The starting design was a 90-residue minibinder that lay against a TonB-dependent receptor-like beta-barrel domain-containing protein from Escherichia coli, with one strand along the edge of the target's sheet and one helix across its face. All structures and outcomes described here were computed, and none was measured at the bench.

Target sequence: MDYSGLDAGIKGKISNILDVGLSYALIHADAKRKDIGKITDLPTQTMTAWMTLKPWEPLSVTLSEEARSSSYSNSDGSQKAAGFAVTHIRADYTLGHGFSVNASVNNLFDTKYAYSEGFIEEGRNFWAGIEYTF

Starting binder sequence: PEELLRFAERVARRIAEEYGMEFYREDRPDGVIIVLGRNLPDGGRLFIIFVVFNDGRLIIEILIANDPDVSLQQAIRLWMRQYERYPRHQ

In the binder's fourth strand, Gly56, Leu58, Ile60 and Ile62 formed backbone hydrogen bonds with target Phe134, Tyr132, Ile130 and Ala128, respectively. Between them, Arg57 rested on target Thr133, Ile59 met target Glu131, and Glu61 hydrogen-bonded to target Asn102. The target's Trp127 was surrounded by binder Ile49, Glu61 and Leu63 from the sheet and Leu78, Trp79 and Gln82 from the second helix. That helix also supplied Arg81, in a salt bridge with target Glu121, and Tyr86, lodged among target Thr62, His88, Ile89 and Arg90. Each round applied substitutions to the best design so far, called the template.

In round 1, the model said that Glu61→Phe/Tyr86→Gly greatly weakened the interface. Phenylalanine could not keep the strand's hydrogen bond to target Asn102, while glycine gave up the tyrosine's packing and its hydrogen bonds to target Asn106 and the Ile89 backbone. The binder shifted on the target. Losing the ring was a plausible cause, but the two substitutions were not separated.

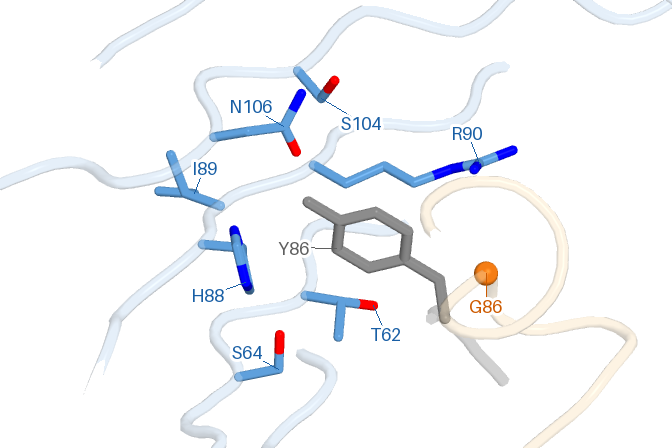
Tyr86→Gly, with the old side chain in gray, the new residue in orange, and target residues including Thr62, His88, Ile89 and Arg90 in blue. These views use one predicted model apiece and draw its polar contacts as dashes; the text follows the consensus of the predictions, so the two can differ.

The takeaway for Ile59→Ala/Glu61→Gln, in round 2, was that predicted binding held steady. Alanine still touched target Glu131, and glutamine stayed against target Trp127 while losing the hydrogen bond to Asn102. Apparently neither that bond nor the full bulk of isoleucine was essential. As with every tie, the template stayed as it was.

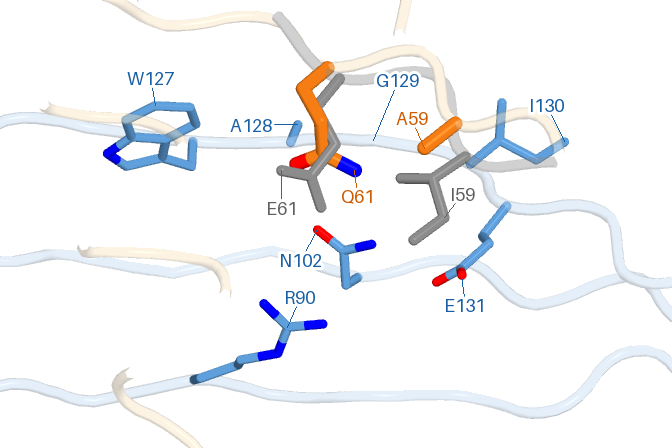
Ile59→Ala/Glu61→Gln, with target Asn102, Trp127 and Glu131.

Under Glu61→Lys, in round 3, the interface was predicted to become much weaker. Lysine preserved the hydrogen bond to target Asn102 and the contact with Trp127, but put a positive charge near the target's Arg90. Repulsion was the likeliest explanation, since neutral glutamine had been tolerated there.

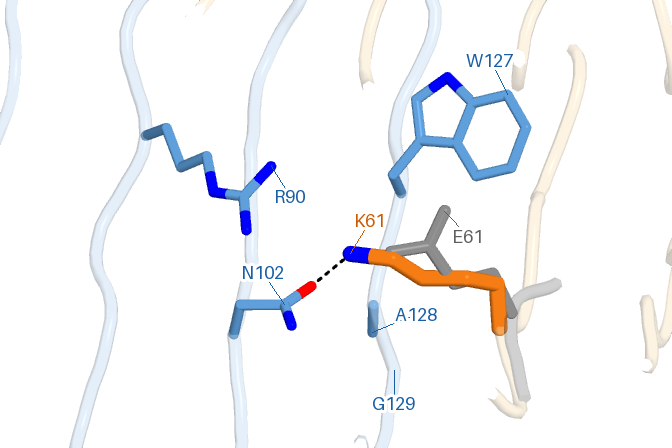
Glu61→Lys, with target Arg90, Asn102 and Trp127.

Round 4 brought Leu78→Met/His89→Pro, which the model said left the interface about as strong as before. On the second helix, the flexible methionine kept target Trp127 and also reached Glu122. Binder His89 had only grazed the target, so little was probably lost when proline made no lasting contact.

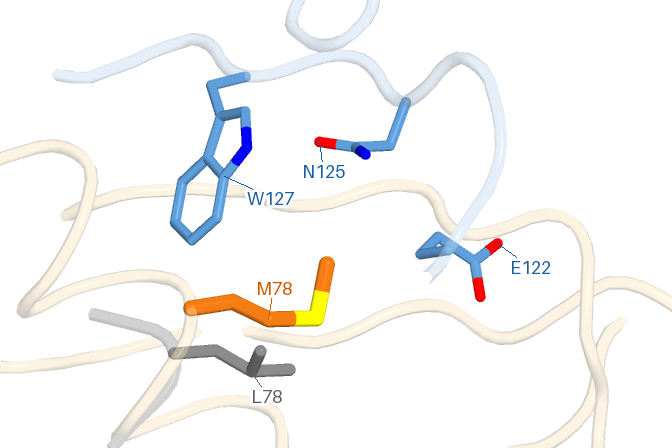
Leu78→Met, with target Glu122, Asn125 and Trp127.

For Ile60→Val, in round 5, the verdict was that expected binding scarcely changed. This strand position held target Ile130 through a backbone hydrogen bond, which survived. Valine, like isoleucine, is beta-branched and well suited to a strand.

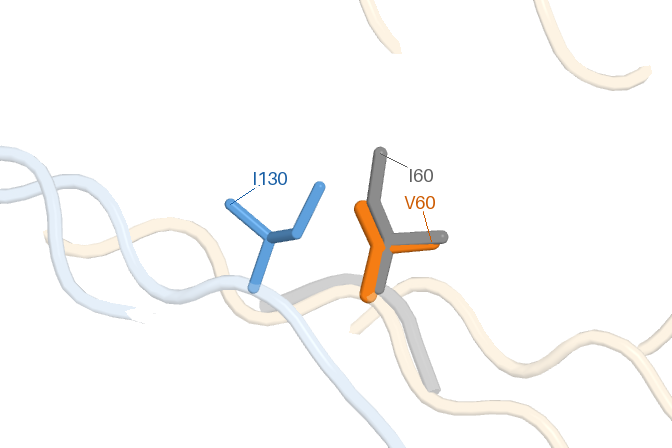
Ile60→Val, with target Ile130.

With Trp79→Tyr in round 6, the modelled interface became neither stronger nor weaker. Tyrosine leaned from the helix onto target Trp127 as tryptophan had, suggesting that a smaller aromatic ring could do the same work.

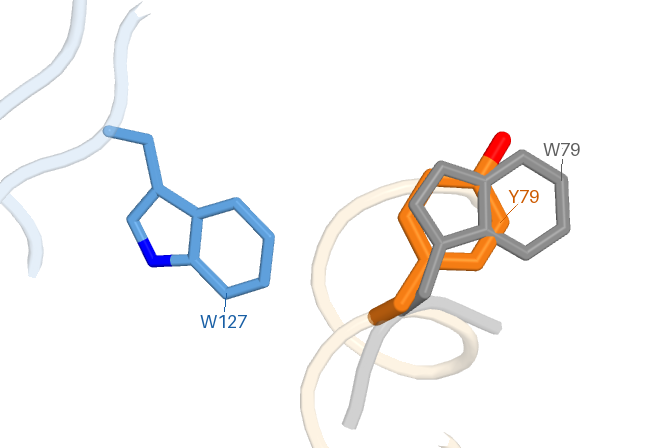
Trp79→Tyr, with target Trp127.

According to the model, Asp67→Glu/Leu78→Met in round 7 left the strength of the interface intact. Methionine touched target Glu122, Asn125 and Trp127. In a binder loop, the longer glutamate pressed against target Glu122, which aspartate had only brushed, placing two negative charges close together. Binder Tyr86 also lost contacts, so gains and costs may have cancelled.

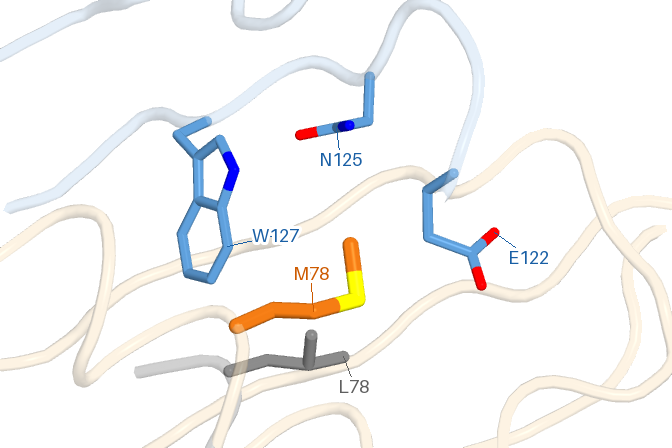
Leu78→Met, shown beside target Glu122, Asn125 and Trp127.

The takeaway for Pro87→Glu, in round 8, was that predicted binding improved, and this design became the template. Proline had rested on target Trp50 and Thr62, whereas glutamate had no lasting partner, so its own contacts did not explain the gain. Removing a proline may have let the end of the helix settle differently. Binder His89 now met target Trp50, binder Arg85 hydrogen-bonded to target Asn106, and binder Leu78 reached target Glu122, although some other contacts lapsed.

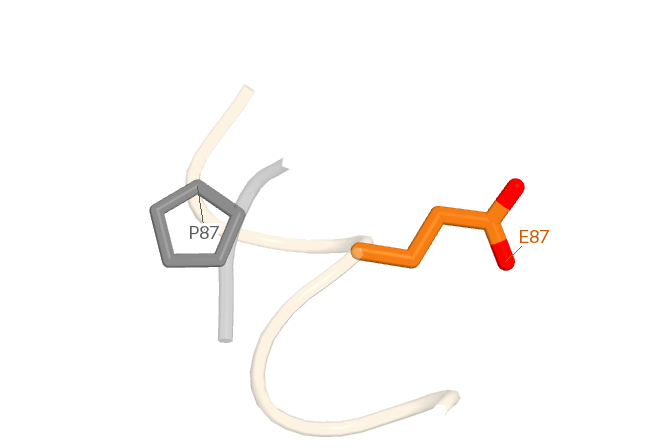
Pro87→Glu, with the old binder laid onto the new pose and no target residue near enough to draw.

Under Leu78→Phe/Trp79→Val, in round 9, the computed interface became weaker. Phenylalanine kept target Trp127 but traded Glu122 for Ser104 and Asn106, valine fell out of contact, and the binder took a different pose. Either the rigid ring at 78 or the missing ring at 79 could have unseated the helix.

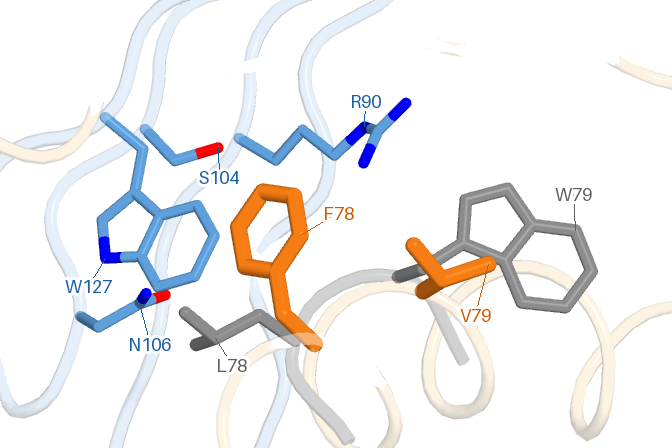
Leu78→Phe/Trp79→Val, with the old binder laid onto the new pose beside target Ser104, Asn106 and Trp127.

In round 10, the model said that Arg57→Met/Ile62→Leu made little difference to the interface. Methionine lay against target Glu131, where arginine had rested on Thr133, and leucine retained the backbone hydrogen bond to target Ala128. The strand pairing seemed to accommodate both side chains.

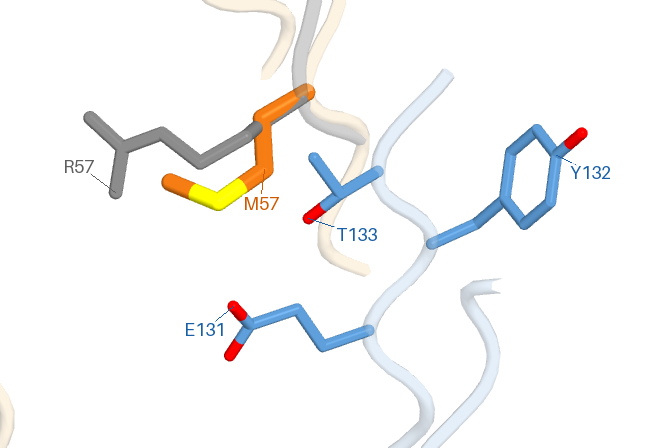
Arg57→Met, with target Glu131, Tyr132 and Thr133.

For Val70→Ile/Tyr86→Trp, in round 11, the upshot was that predicted binding improved, and both substitutions entered the template. The loop isoleucine settled on target Glu122, which valine had hardly reached. On the helix, Tyr86 had by then been resting on only target Thr62 and Arg90, and tryptophan covered Ser64, His88 and Ile89 as well. Binder His89 gained a hydrogen bond to target Ser64, while binder Gln82 lost one to target Ser104. Both larger side chains plausibly filled spare room, though neither was tested alone.

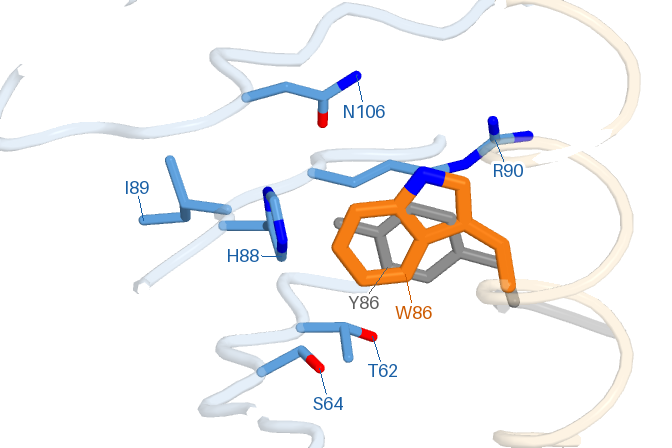
Tyr86→Trp, with target Thr62, Ser64, His88, Ile89 and Arg90.

Under Ala65→Phe/Arg88→Ala, in round 12, the interface was predicted to become stronger, and the pair was carried forward. Ala65, in the fourth strand, had only skimmed target Asn125, but the phenyl ring spread over Glu122, Asn125 and Trp127, while binder Ile49 and Glu61 lost touch with that tryptophan. Helix position 88 made no lasting contact before or after. The new aromatic packing was therefore the more evident explanation, although a contribution from removing the arginine could not be excluded.

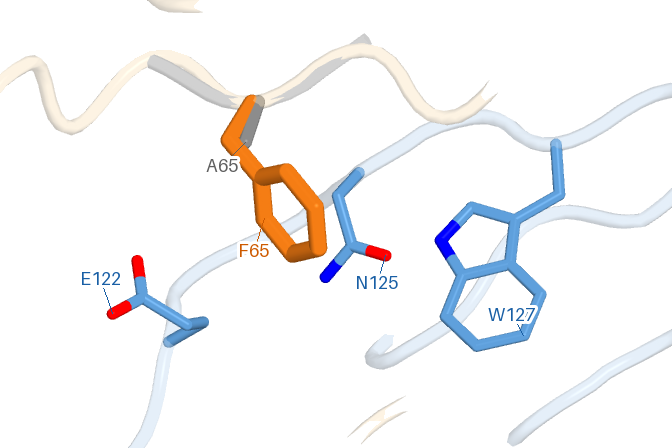
Ala65→Phe, with target Glu122, Asn125 and Trp127.

The model found that Arg57→Gln/Ile64→Lys, in round 13, left the interface about equally strong. Arg57 formed a salt bridge with target Glu131 in this template, and glutamine replaced it with a hydrogen bond. Lysine kept the backbone hydrogen bond that Ile64 made to target Phe126, which may explain why so different a side chain was tolerated.

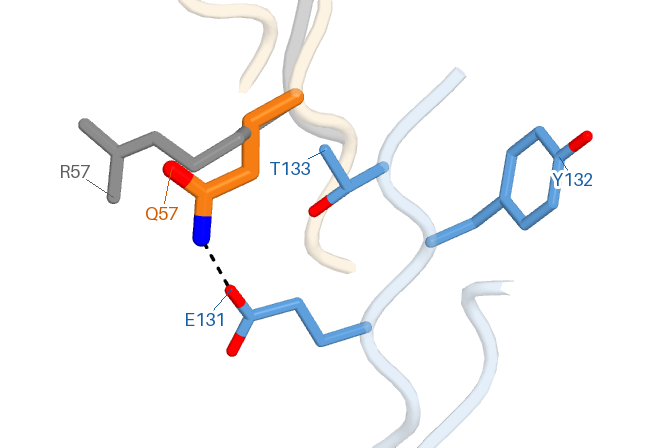
Arg57→Gln, with target Glu131, Tyr132 and Thr133.

The takeaway for Glu61→Leu/Ile62→Asn, in round 14, was that predicted binding deteriorated sharply. Leucine touched target Trp127 but lost the hydrogen bond to Asn102. Asparagine kept the backbone bond to target Ala128, yet farther along the strand Ile64 lost its bond to target Phe126, and Phe65 left target Asn125 and Trp127. Asparagine is a poor strand former and may have loosened the pairing, while leucine may have been ill suited to its polar neighbours.

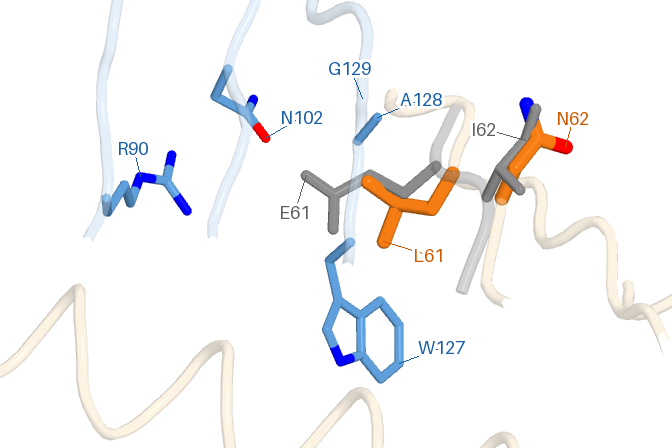
Glu61→Leu/Ile62→Asn, with target Arg90, Asn102, Trp127 and Ala128.

With Ile59→Phe/Arg81→Ser in round 15, the modelled interface became weaker. Phenylalanine lay on target Glu131 as isoleucine had, but the short, neutral serine could not maintain the helix's salt bridge to target Glu121. Another bridge, from binder Arg85 to target Glu66, also disappeared. Lost charge pairing was a reasonable explanation, though the bulkier strand residue may have contributed.

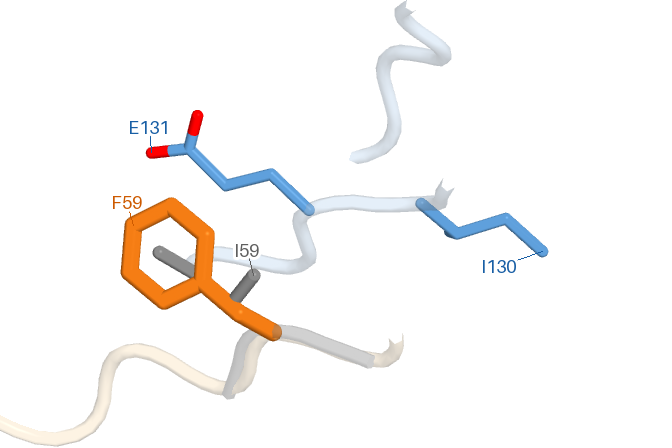
Ile59→Phe, with target Ile130 and Glu131.

In round 16, the model said that Gln82→Val/His89→Trp weakened the interface. Valine stayed on target Trp127 but forfeited the hydrogen bond to Asn106. Tryptophan covered target Thr48, Trp50 and Ser64 without keeping histidine's hydrogen bond to that serine, and binder Phe65 slipped off target Trp127. The added nonpolar surface on the helix apparently did not make up for these losses.

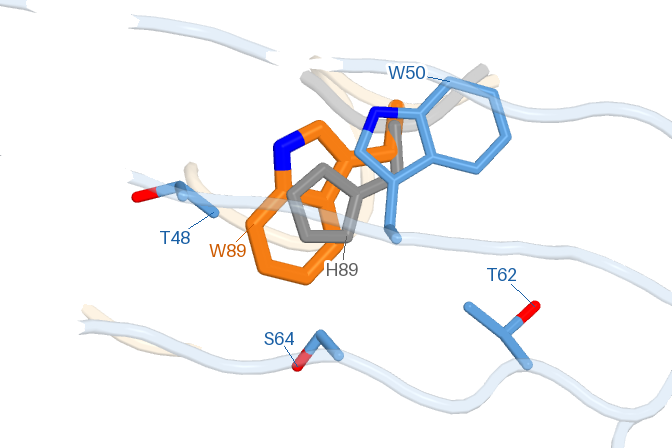
His89→Trp, with target Thr48, Trp50, Thr62 and Ser64.

For Ile59→Gln, in round 17, the verdict was that expected binding fell steeply. Glutamine remained against target Glu131 and even added a hydrogen bond to it, so the local contacts did not explain the decline. Elsewhere, binder Arg85 lost its salt bridge to target Glu66 amid other rearrangements. Since alanine had been tolerated at 59 in an earlier template, the fault may have lain in introducing a long polar side chain more than in removing isoleucine.

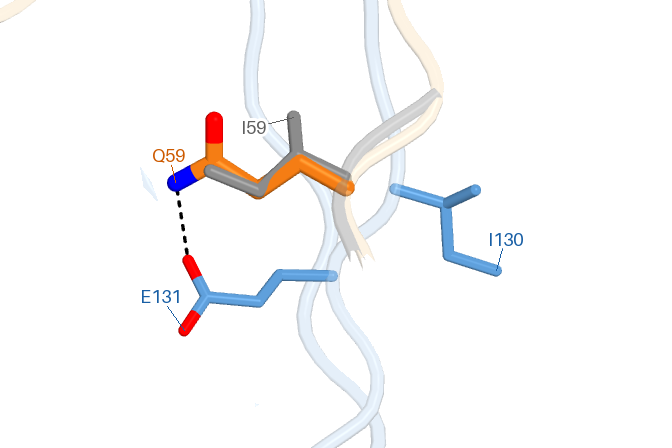
Ile59→Gln, with target Ile130 and Glu131.

Under Glu61→Ser/Ile62→Val, in round 18, the computed interface became neither stronger nor weaker. Serine gave up the hydrogen bond to target Asn102 and only brushed Ala128 and Gly129, while valine preserved the backbone pairing. This again suggested that the bond to Asn102 was dispensable, and that its loss alone was unlikely to account for round 14.

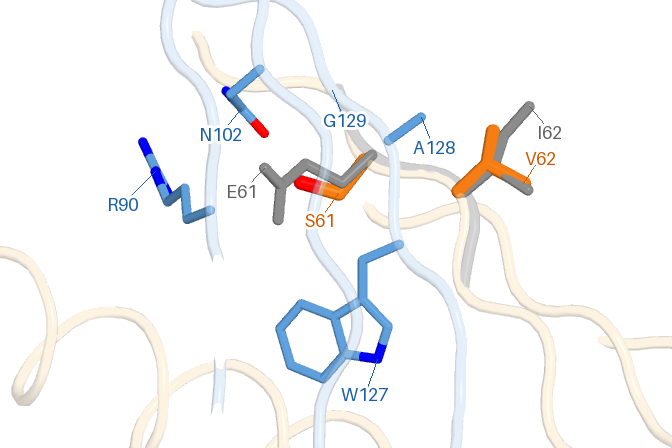
Glu61→Ser/Ile62→Val, with target Asn102, Ala128 and Gly129.

The best design was the template established in round 12. It carried Ala65→Phe/Val70→Ile/Tyr86→Trp/Pro87→Glu/Arg88→Ala, its interface was modelled with confidence, and its predicted binding was far better than that of the starting design.

Final binder sequence: PEELLRFAERVARRIAEEYGMEFYREDRPDGVIIVLGRNLPDGGRLFIIFVVFNDGRLIIEILIFNDPDISLQQAIRLWMRQYERWEAHQ

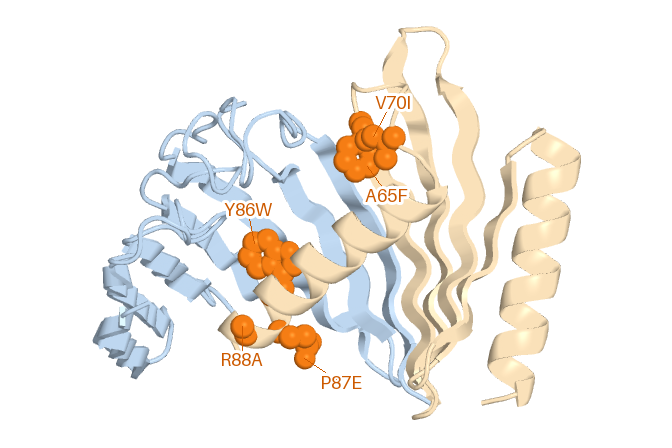
The whole final complex, with the target in pale blue, the binder in pale orange, and side chains that differ from the start as orange spheres.

Taken together, the predictions favored a binder that paired its backbone at positions 56, 58, 60, 62 and 64 with the target strand running from Phe126 to Phe134. Aliphatic exchanges at 60 and 62 were tolerated, as were lysine at 64 and methionine or glutamine at 57. Position 59 suited isoleucine or alanine, and position 61 an acidic or neutral polar residue. Around target Trp127 and Glu122, the favored binder had aromatic rings at 65 and 79, isoleucine at 70, and leucine or methionine at 78. Its helix placed tryptophan at 86 on the patch around target Thr62 and His88, had glutamate in place of proline at 87, and offered Arg81 and Arg85 to the target's glutamates and Gln82 and His89 to its Asn106 and Ser64.

The clearest things to avoid in the predictions were a positive charge at binder position 61, near target Arg90, and glutamine at 59, each of which was tested alone. Paired substitutions also warned, less conclusively, against large nonpolar residues at 61, asparagine at 62, removing the rings at 79 or 86, and trading the helix's salt bridges and hydrogen bonds for bulk.